# Shaping a minibinder for 5-hydroxyisourate hydrolase

Let's begin with a phenylalanine, its aromatic ring carried on a loop beside the strands of our binding site. It belongs to the target, 5-hydroxyisourate hydrolase from Alphaproteobacteria. Facing it is a 68-residue minibinder.

The target sequence: MAEGRLTTHVLDTARGMPAAGVKIMLYRISGQSHRKIAEVVTNADGRTDAPLLAGAKLTTGSYELVFGAGDYLRASGQAGEGVLFLDEIPIRFGVPDAGAHYHVPLLISPFAYSTYRGS

The starting binder: GEEEESADNFSRRDQRPILLAMVRDFRILVALRGGRGRERLLRRMMRHARRFIKDPEILRLLAARALQ

Every structure and binding change here is a computed prediction, with nothing measured.

The binder's first helix runs past target Y116, L107 and T13 to that phenylalanine, F111. Its second helix covers target A14 through M17. Each candidate is made from, and compared with, the best design so far, which we call the parent.

## 1. D25N

The D25N candidate is predicted to associate far less readily than the parent. In the first helix, binder D25 hydrogen-bonds to target T13 and S109; with asparagine, the binder cannot be placed reliably. Those hydroxyls may prefer a charged carboxylate to a neutral amide. We keep D25.

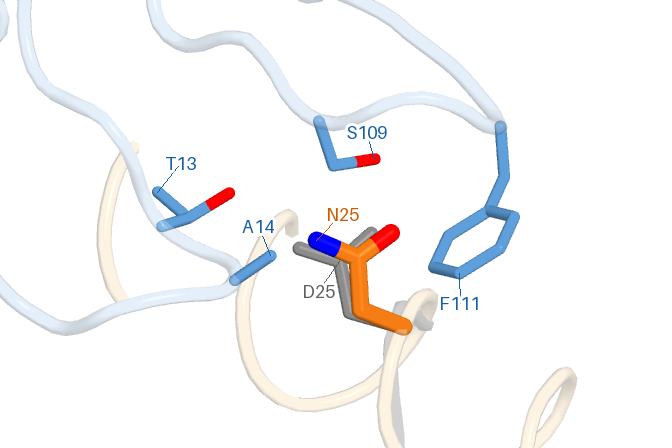
D25N laid onto the parent's pose, with the old side chain gray, the new one orange, and target T13, A14, S109 and F111 blue. Dashes in these pictures mark polar contacts in a single prediction; the description keeps to bonds found in a majority of the models.

## 2. P17K

After P17K, the binder is expected to bind tighter. Both residues lie against target Y116. Binder F52 gains contact with target T13, while binder D14 and R51 lose hydrogen bonds to the target backbone. The contacts offer no clear explanation, but replacing proline may steady the first helix. This becomes the parent.

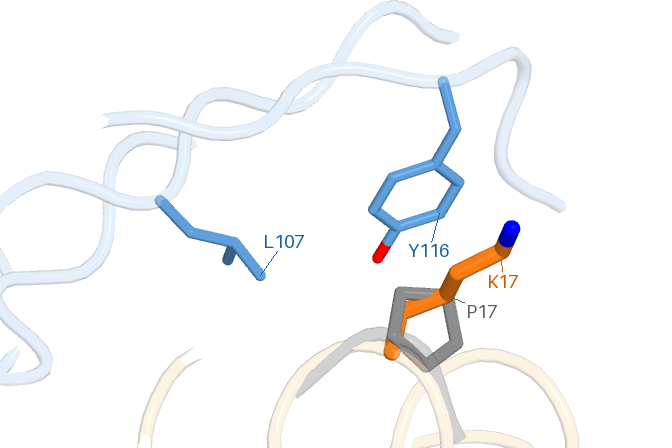
P17K beside target L107 and Y116.

## 3. I28M, L29F and F52W

Computationally, the binder carrying I28M, L29F and F52W binds much less favorably. In the first helix, M28 still meets target F111, but F29 only grazes it. In the second, binder F52 covers target L11, T13, G16 and M17, whereas tryptophan keeps only L11. The binder shifts, losing hydrogen bonds to target Y116 and A14. Added bulk may spoil the fit, though we cannot blame any single change. The parent stays.

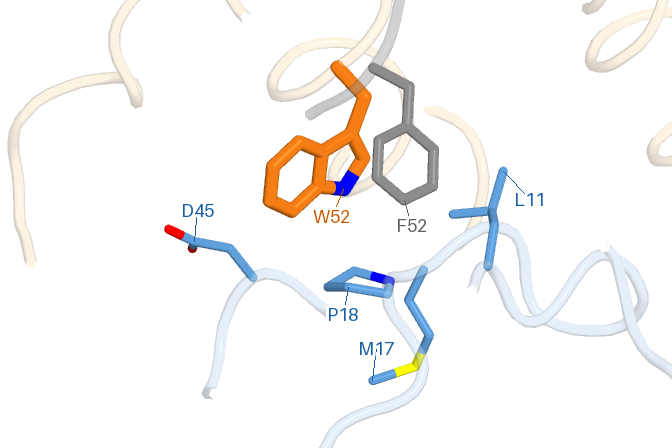
F52W near target L11, M17, P18 and D45, with the old binder laid onto the new pose.

## 4. M22N

Against the target, the M22N candidate is predicted to perform far worse. Binder M22, in the first helix, rests against target T13, and no dependable complex emerges with asparagine. A short, polar side chain probably covers that threonine poorly. Methionine stays.

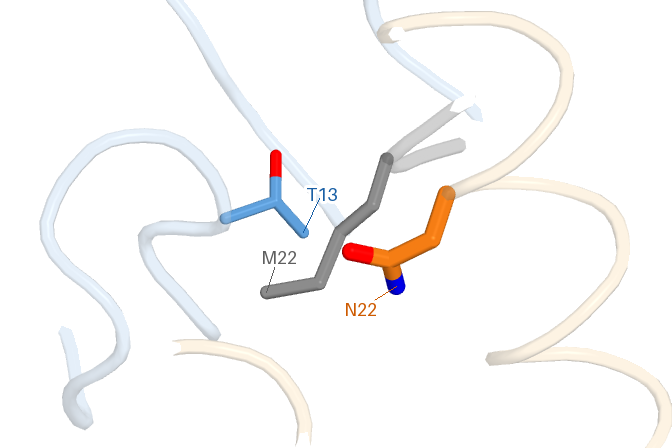
M22N next to target T13.

## 5. A7W, R13F and R24Q

With A7W, R13F and R24Q, the modelled binder associates less readily. Its loop residue W7 finds target P18, and first-helix F13 trades a hydrogen bond to the backbone of target R117 for contact with Y116. Binder Q24 loses arginine's bond to target S114 and scarcely reaches A112. The new aromatic contacts apparently do not repay the polar losses, and we keep none of these changes.

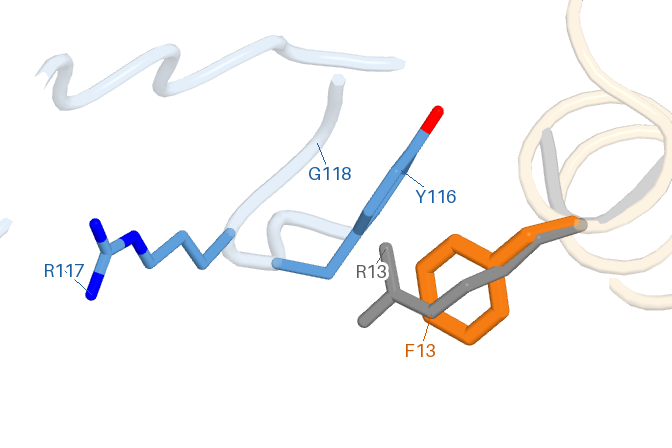
R13F alongside target Y116, R117 and G118.

## 6. E4S and R13M

After E4S and R13M, predicted binding is tighter. Binder position 4, in a loop, has no lasting target contact either way. Binder M13 gives up arginine's bond to the backbone of target R117 and settles against G118. Flexible methionine may suit the exposed backbone of a glycine, but its effect is not isolated. Both changes carry forward.

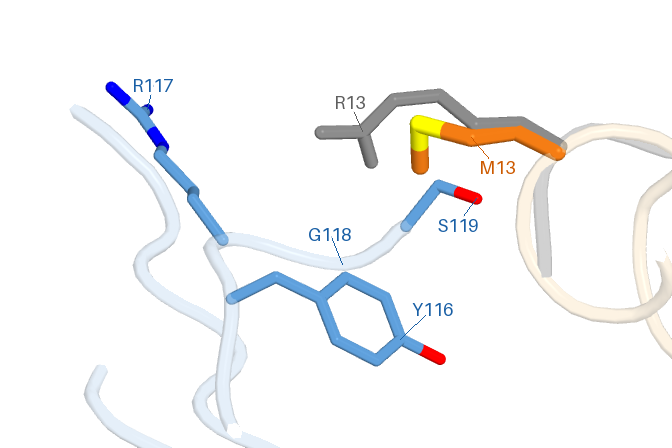
R13M beside target Y116, R117, G118 and S119.

## 7. D14R

In the computation, the D14R binder compares very unfavorably with the parent. Binder D14, in the first helix, touches and hydrogen-bonds to target Y116; arginine leaves the binding arrangement uncertain. A long, positive side chain may be hard to accommodate near target H9 and R47. We stay with the parent.

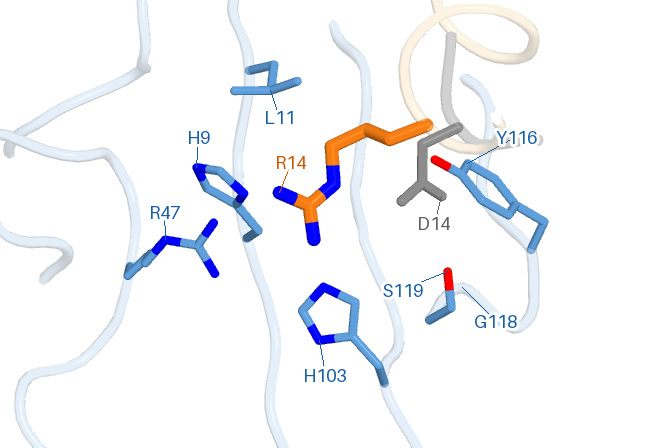
D14R laid onto the parent's pose, among target residues including H9, R47, Y116 and S119.

## 8. H48R

The H48R candidate is predicted to perform on par with the parent. From the second helix, either residue hydrogen-bonds to the backbone of target A14 and leans on R15 and G16. That likeness may explain the tie, although binder R24 loses its bond to the backbone of target Y113. The change is not adopted.

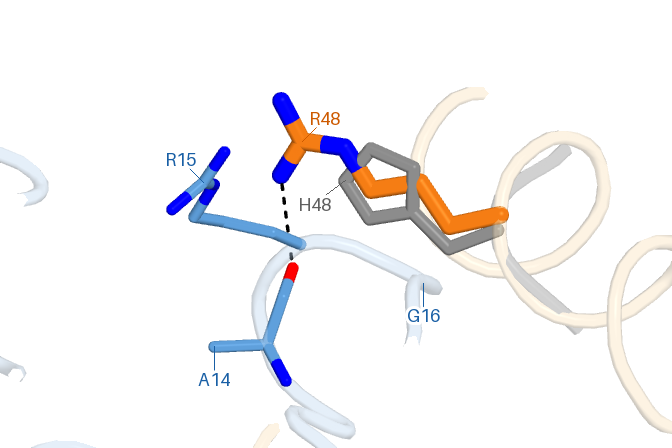
H48R facing target A14, R15 and G16.

## 9. R51T and F52I

With R51T and F52I, we expect much weaker association. In the second helix, binder R51 lies against target G16, which threonine hardly reaches. Binder I52 keeps target L11, G16 and M17, exchanging T13 for P18. Hydrogen bonds also rearrange elsewhere. Arginine's reach or phenylalanine's flat face may matter, but we cannot separate them. Both stay.

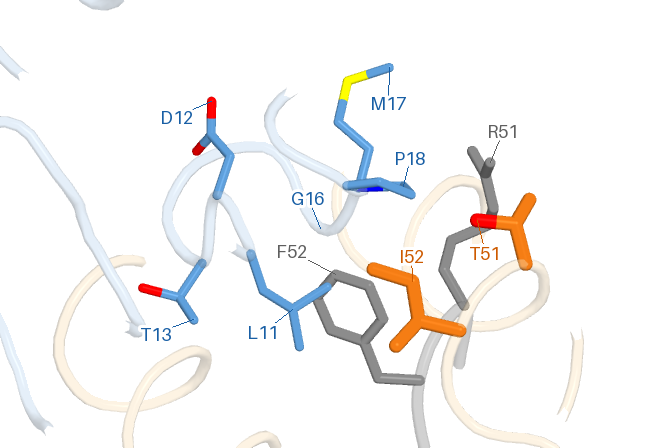
F52I and R51T near target L11, T13, G16, M17 and P18.

## 10. I18L and I28L

After I18L and I28L, the binder is predicted to bind far more loosely. The parent's first helix sets I18 against target L11 and L107, and I28 against target F111. With leucines, no trustworthy placement emerges. These isomers are similarly hydrophobic, so branching presumably matters at one position or both. We keep the isoleucines.

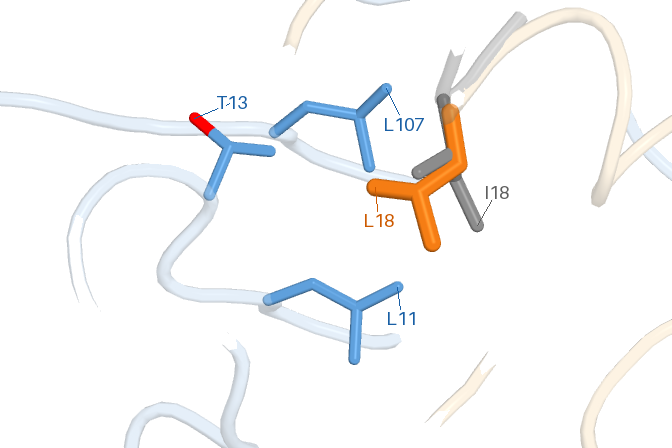
I18L beside target L11, T13 and L107.

## 11. D14T, K17Q and H48A

Computationally, the binder carrying D14T, K17Q and H48A binds more favorably. Binder T14 only brushes target Y116, losing aspartate's hydrogen bond, while Q17 maintains contact with that ring. Binder A48 loses histidine's bond to the backbone of target A14 and merely skims T13 through G16. Binder S11 also releases target S119.

The contacts do not explain this gain. Perhaps burying fewer charged or polar groups costs less, or alanine steadies the second helix. All three changes enter the parent.

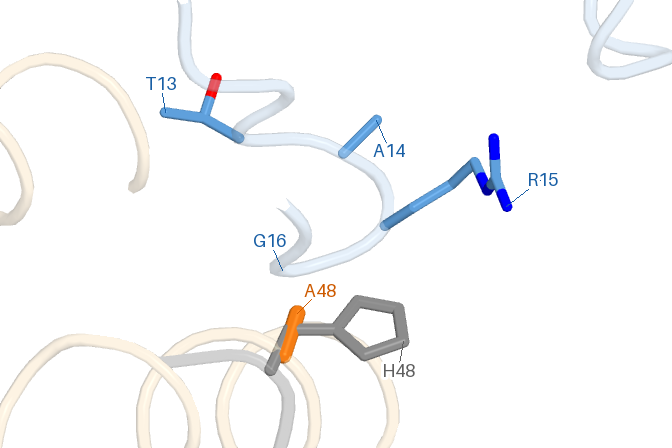
H48A opposite target T13, A14, R15 and G16.

## 12. F10G and R51I

Against the target, the F10G and R51I candidate performs far worse in the model. The parent's loop residue F10 covers target H9 and L11, and its R51 hydrogen-bonds to the backbone of target G16. The candidate has no convincing bound position. Glycine removes a ring and loosens the loop, while isoleucine's side chain cannot hydrogen-bond; either could be costly. Neither is kept.

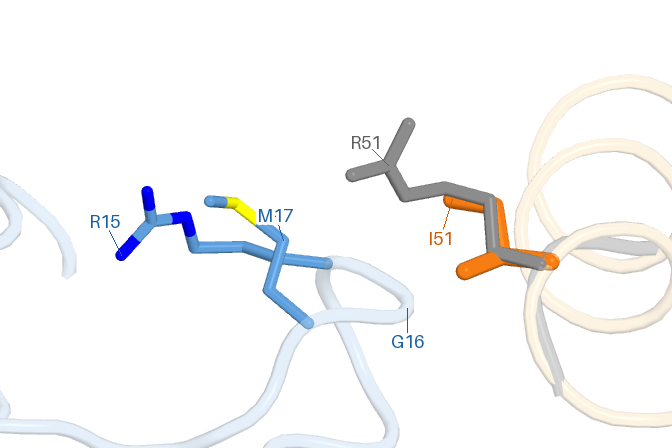
R51I laid onto the parent's pose, near target R15, G16 and M17.

## 13. D25N and G35R

The candidate with D25N and G35R is predicted to associate much less readily. Binder position 35, in a loop, has no persistent target contact before or after. Binder N25 retains the hydrogen bond to target S109, but neighboring R24 loses its bond to target S114. Since D25N alone fares badly, it is our likelier cause: a bond can survive yet be weaker. The parent stands.

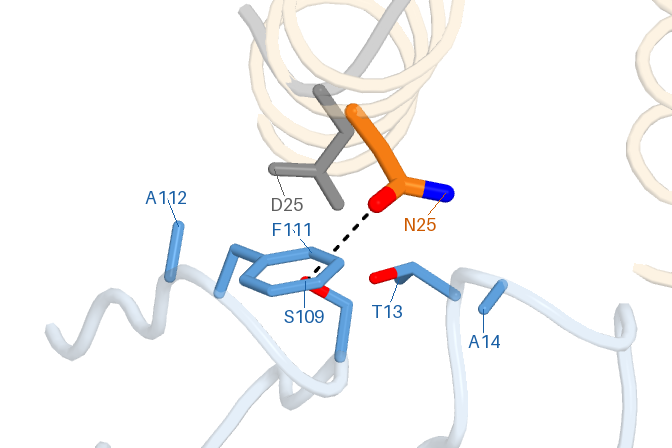
D25N among target T13, A14, S109, F111 and A112.

## 14. F10R, L32P and R51V

After F10R, L32P and R51V, we expect far looser binding. Binder R10 replaces the ring over target H9 and L11 with a positive charge near target R47, inviting repulsion. Binder P32 loses leucine's contact with target F111 and may distort the first helix. Binder V51 cannot make arginine's bond to target G16. Any of these could contribute, and all are dropped.

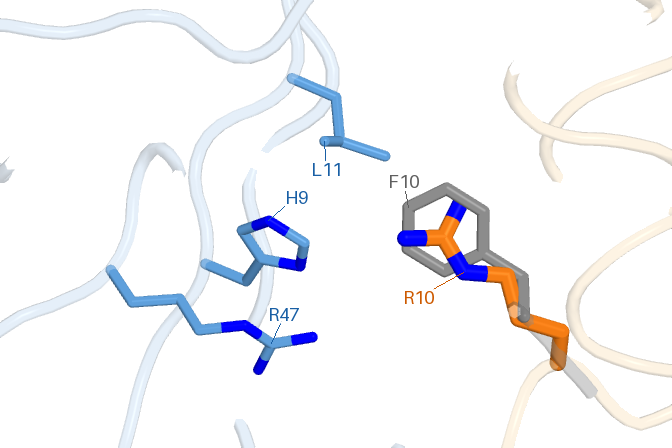
F10R near target H9, L11 and R47.

## 15. M13L and A48F

With M13L and A48F, computed binding is much less favorable. Binder L13 keeps target Y116 but loses G118. Binder F48 presses against target A14, R15 and G16, which alanine only skims, while binder R51 no longer nestles against G16. The ring may crowd its neighbors, or leucine may lack methionine's reach. Notice that adding contact at one spot guarantees nothing. We keep the parent.

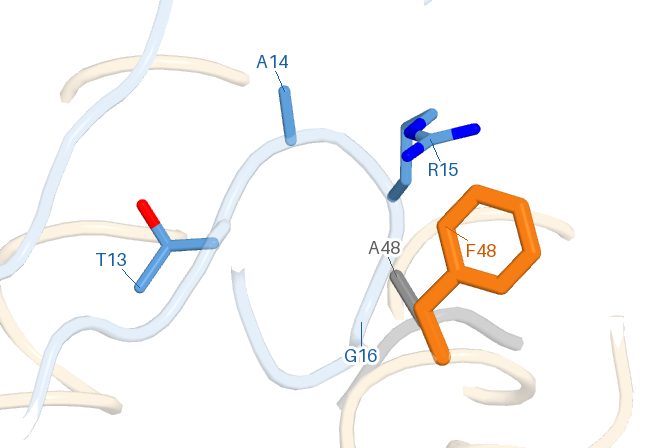
A48F facing target T13, A14, R15 and G16.

## 16. E3S, D25N and A48N

The E3S, D25N and A48N candidate is predicted to perform far below the parent. Binder loop position 3 remains unengaged, and N48 settles against target R15 and G16. Binder N25 bonds to target T13 as well as S109, yet binder R24 loses its bonds to target Y113 and S114. Suspicion again falls on D25N; aspartate's charge might help position R24. Nothing carries forward.

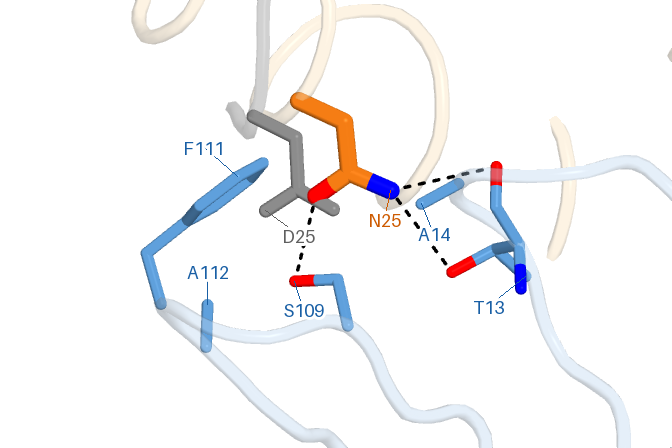
D25N with target T13, A14, S109, F111 and A112.

## 17. T14D, Q17P and L29Q

With T14D, Q17P and L29Q, the modelled binder associates less readily. Where binder T14 brushes target Y116, D14 finds no stable partner. Binder P17 still meets target Y116, and Q29 still meets target F111. However, binder F10 loses target H9, and binder M13 loses target Y116 and G118. Proline may disturb the start of the helix, and polar glutamine may suit F111 less than leucine does. The parent remains.

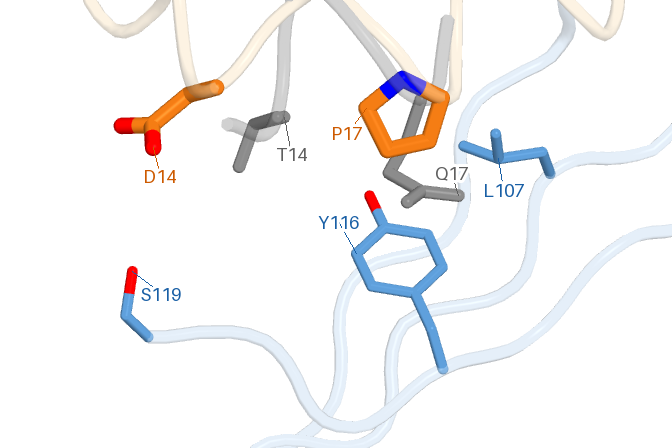
Q17P and T14D near target L107, Y116 and S119.

## What this target wants

Our best design is candidate 11, predicted to bind far better than the start. It carries E4S, R13M, D14T, P17Q (by way of lysine) and H48A.

Its sequence: GEESESADNFSRMTQRQILLAMVRDFRILVALRGGRGRERLLRRMMRAARRFIKDPEILRLLAARALQ

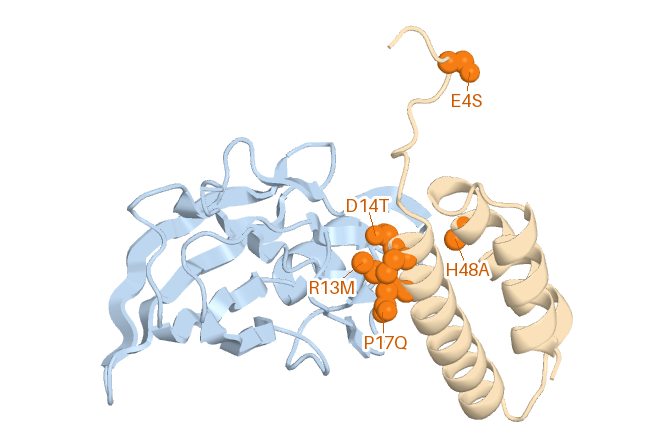
The final complex, with the target pale blue, the binder pale orange, and side chains that differ from the start as orange spheres.

In this confidently modelled interface, the predictions favor well-fitted nonpolar side chains. Binder F10 covers target H9 and L11, binder I18 meets target L11 and L107, and binder M22 rests on target T13. Binder I28, L29 and L32 gather around target F111, while binder F52 spans target L11, G16 and M17.

Among polar contacts, the clearest preference is for binder D25 opposite target S109. The favored design also has binder R24 bonding to target S114 and the Y113 backbone, binder R51 bonding to the backbone of target G16, and binder D8 forming a salt bridge with target R47. Near target Y116, the predictions favor flexible M13, small, neutral T14 and a helix-friendly residue at binder position 17. Binder position 48 can be as small as alanine.

The predictions argue against asparagine at binder position 22 or 25, arginine at 14 and proline at 17. More tentatively, because those changes come in groups, they discourage positive charge near target R47, larger rings at binder positions 29 and 52, phenylalanine at 48, shortening R24 or R51, and swapping the interface isoleucines for leucines.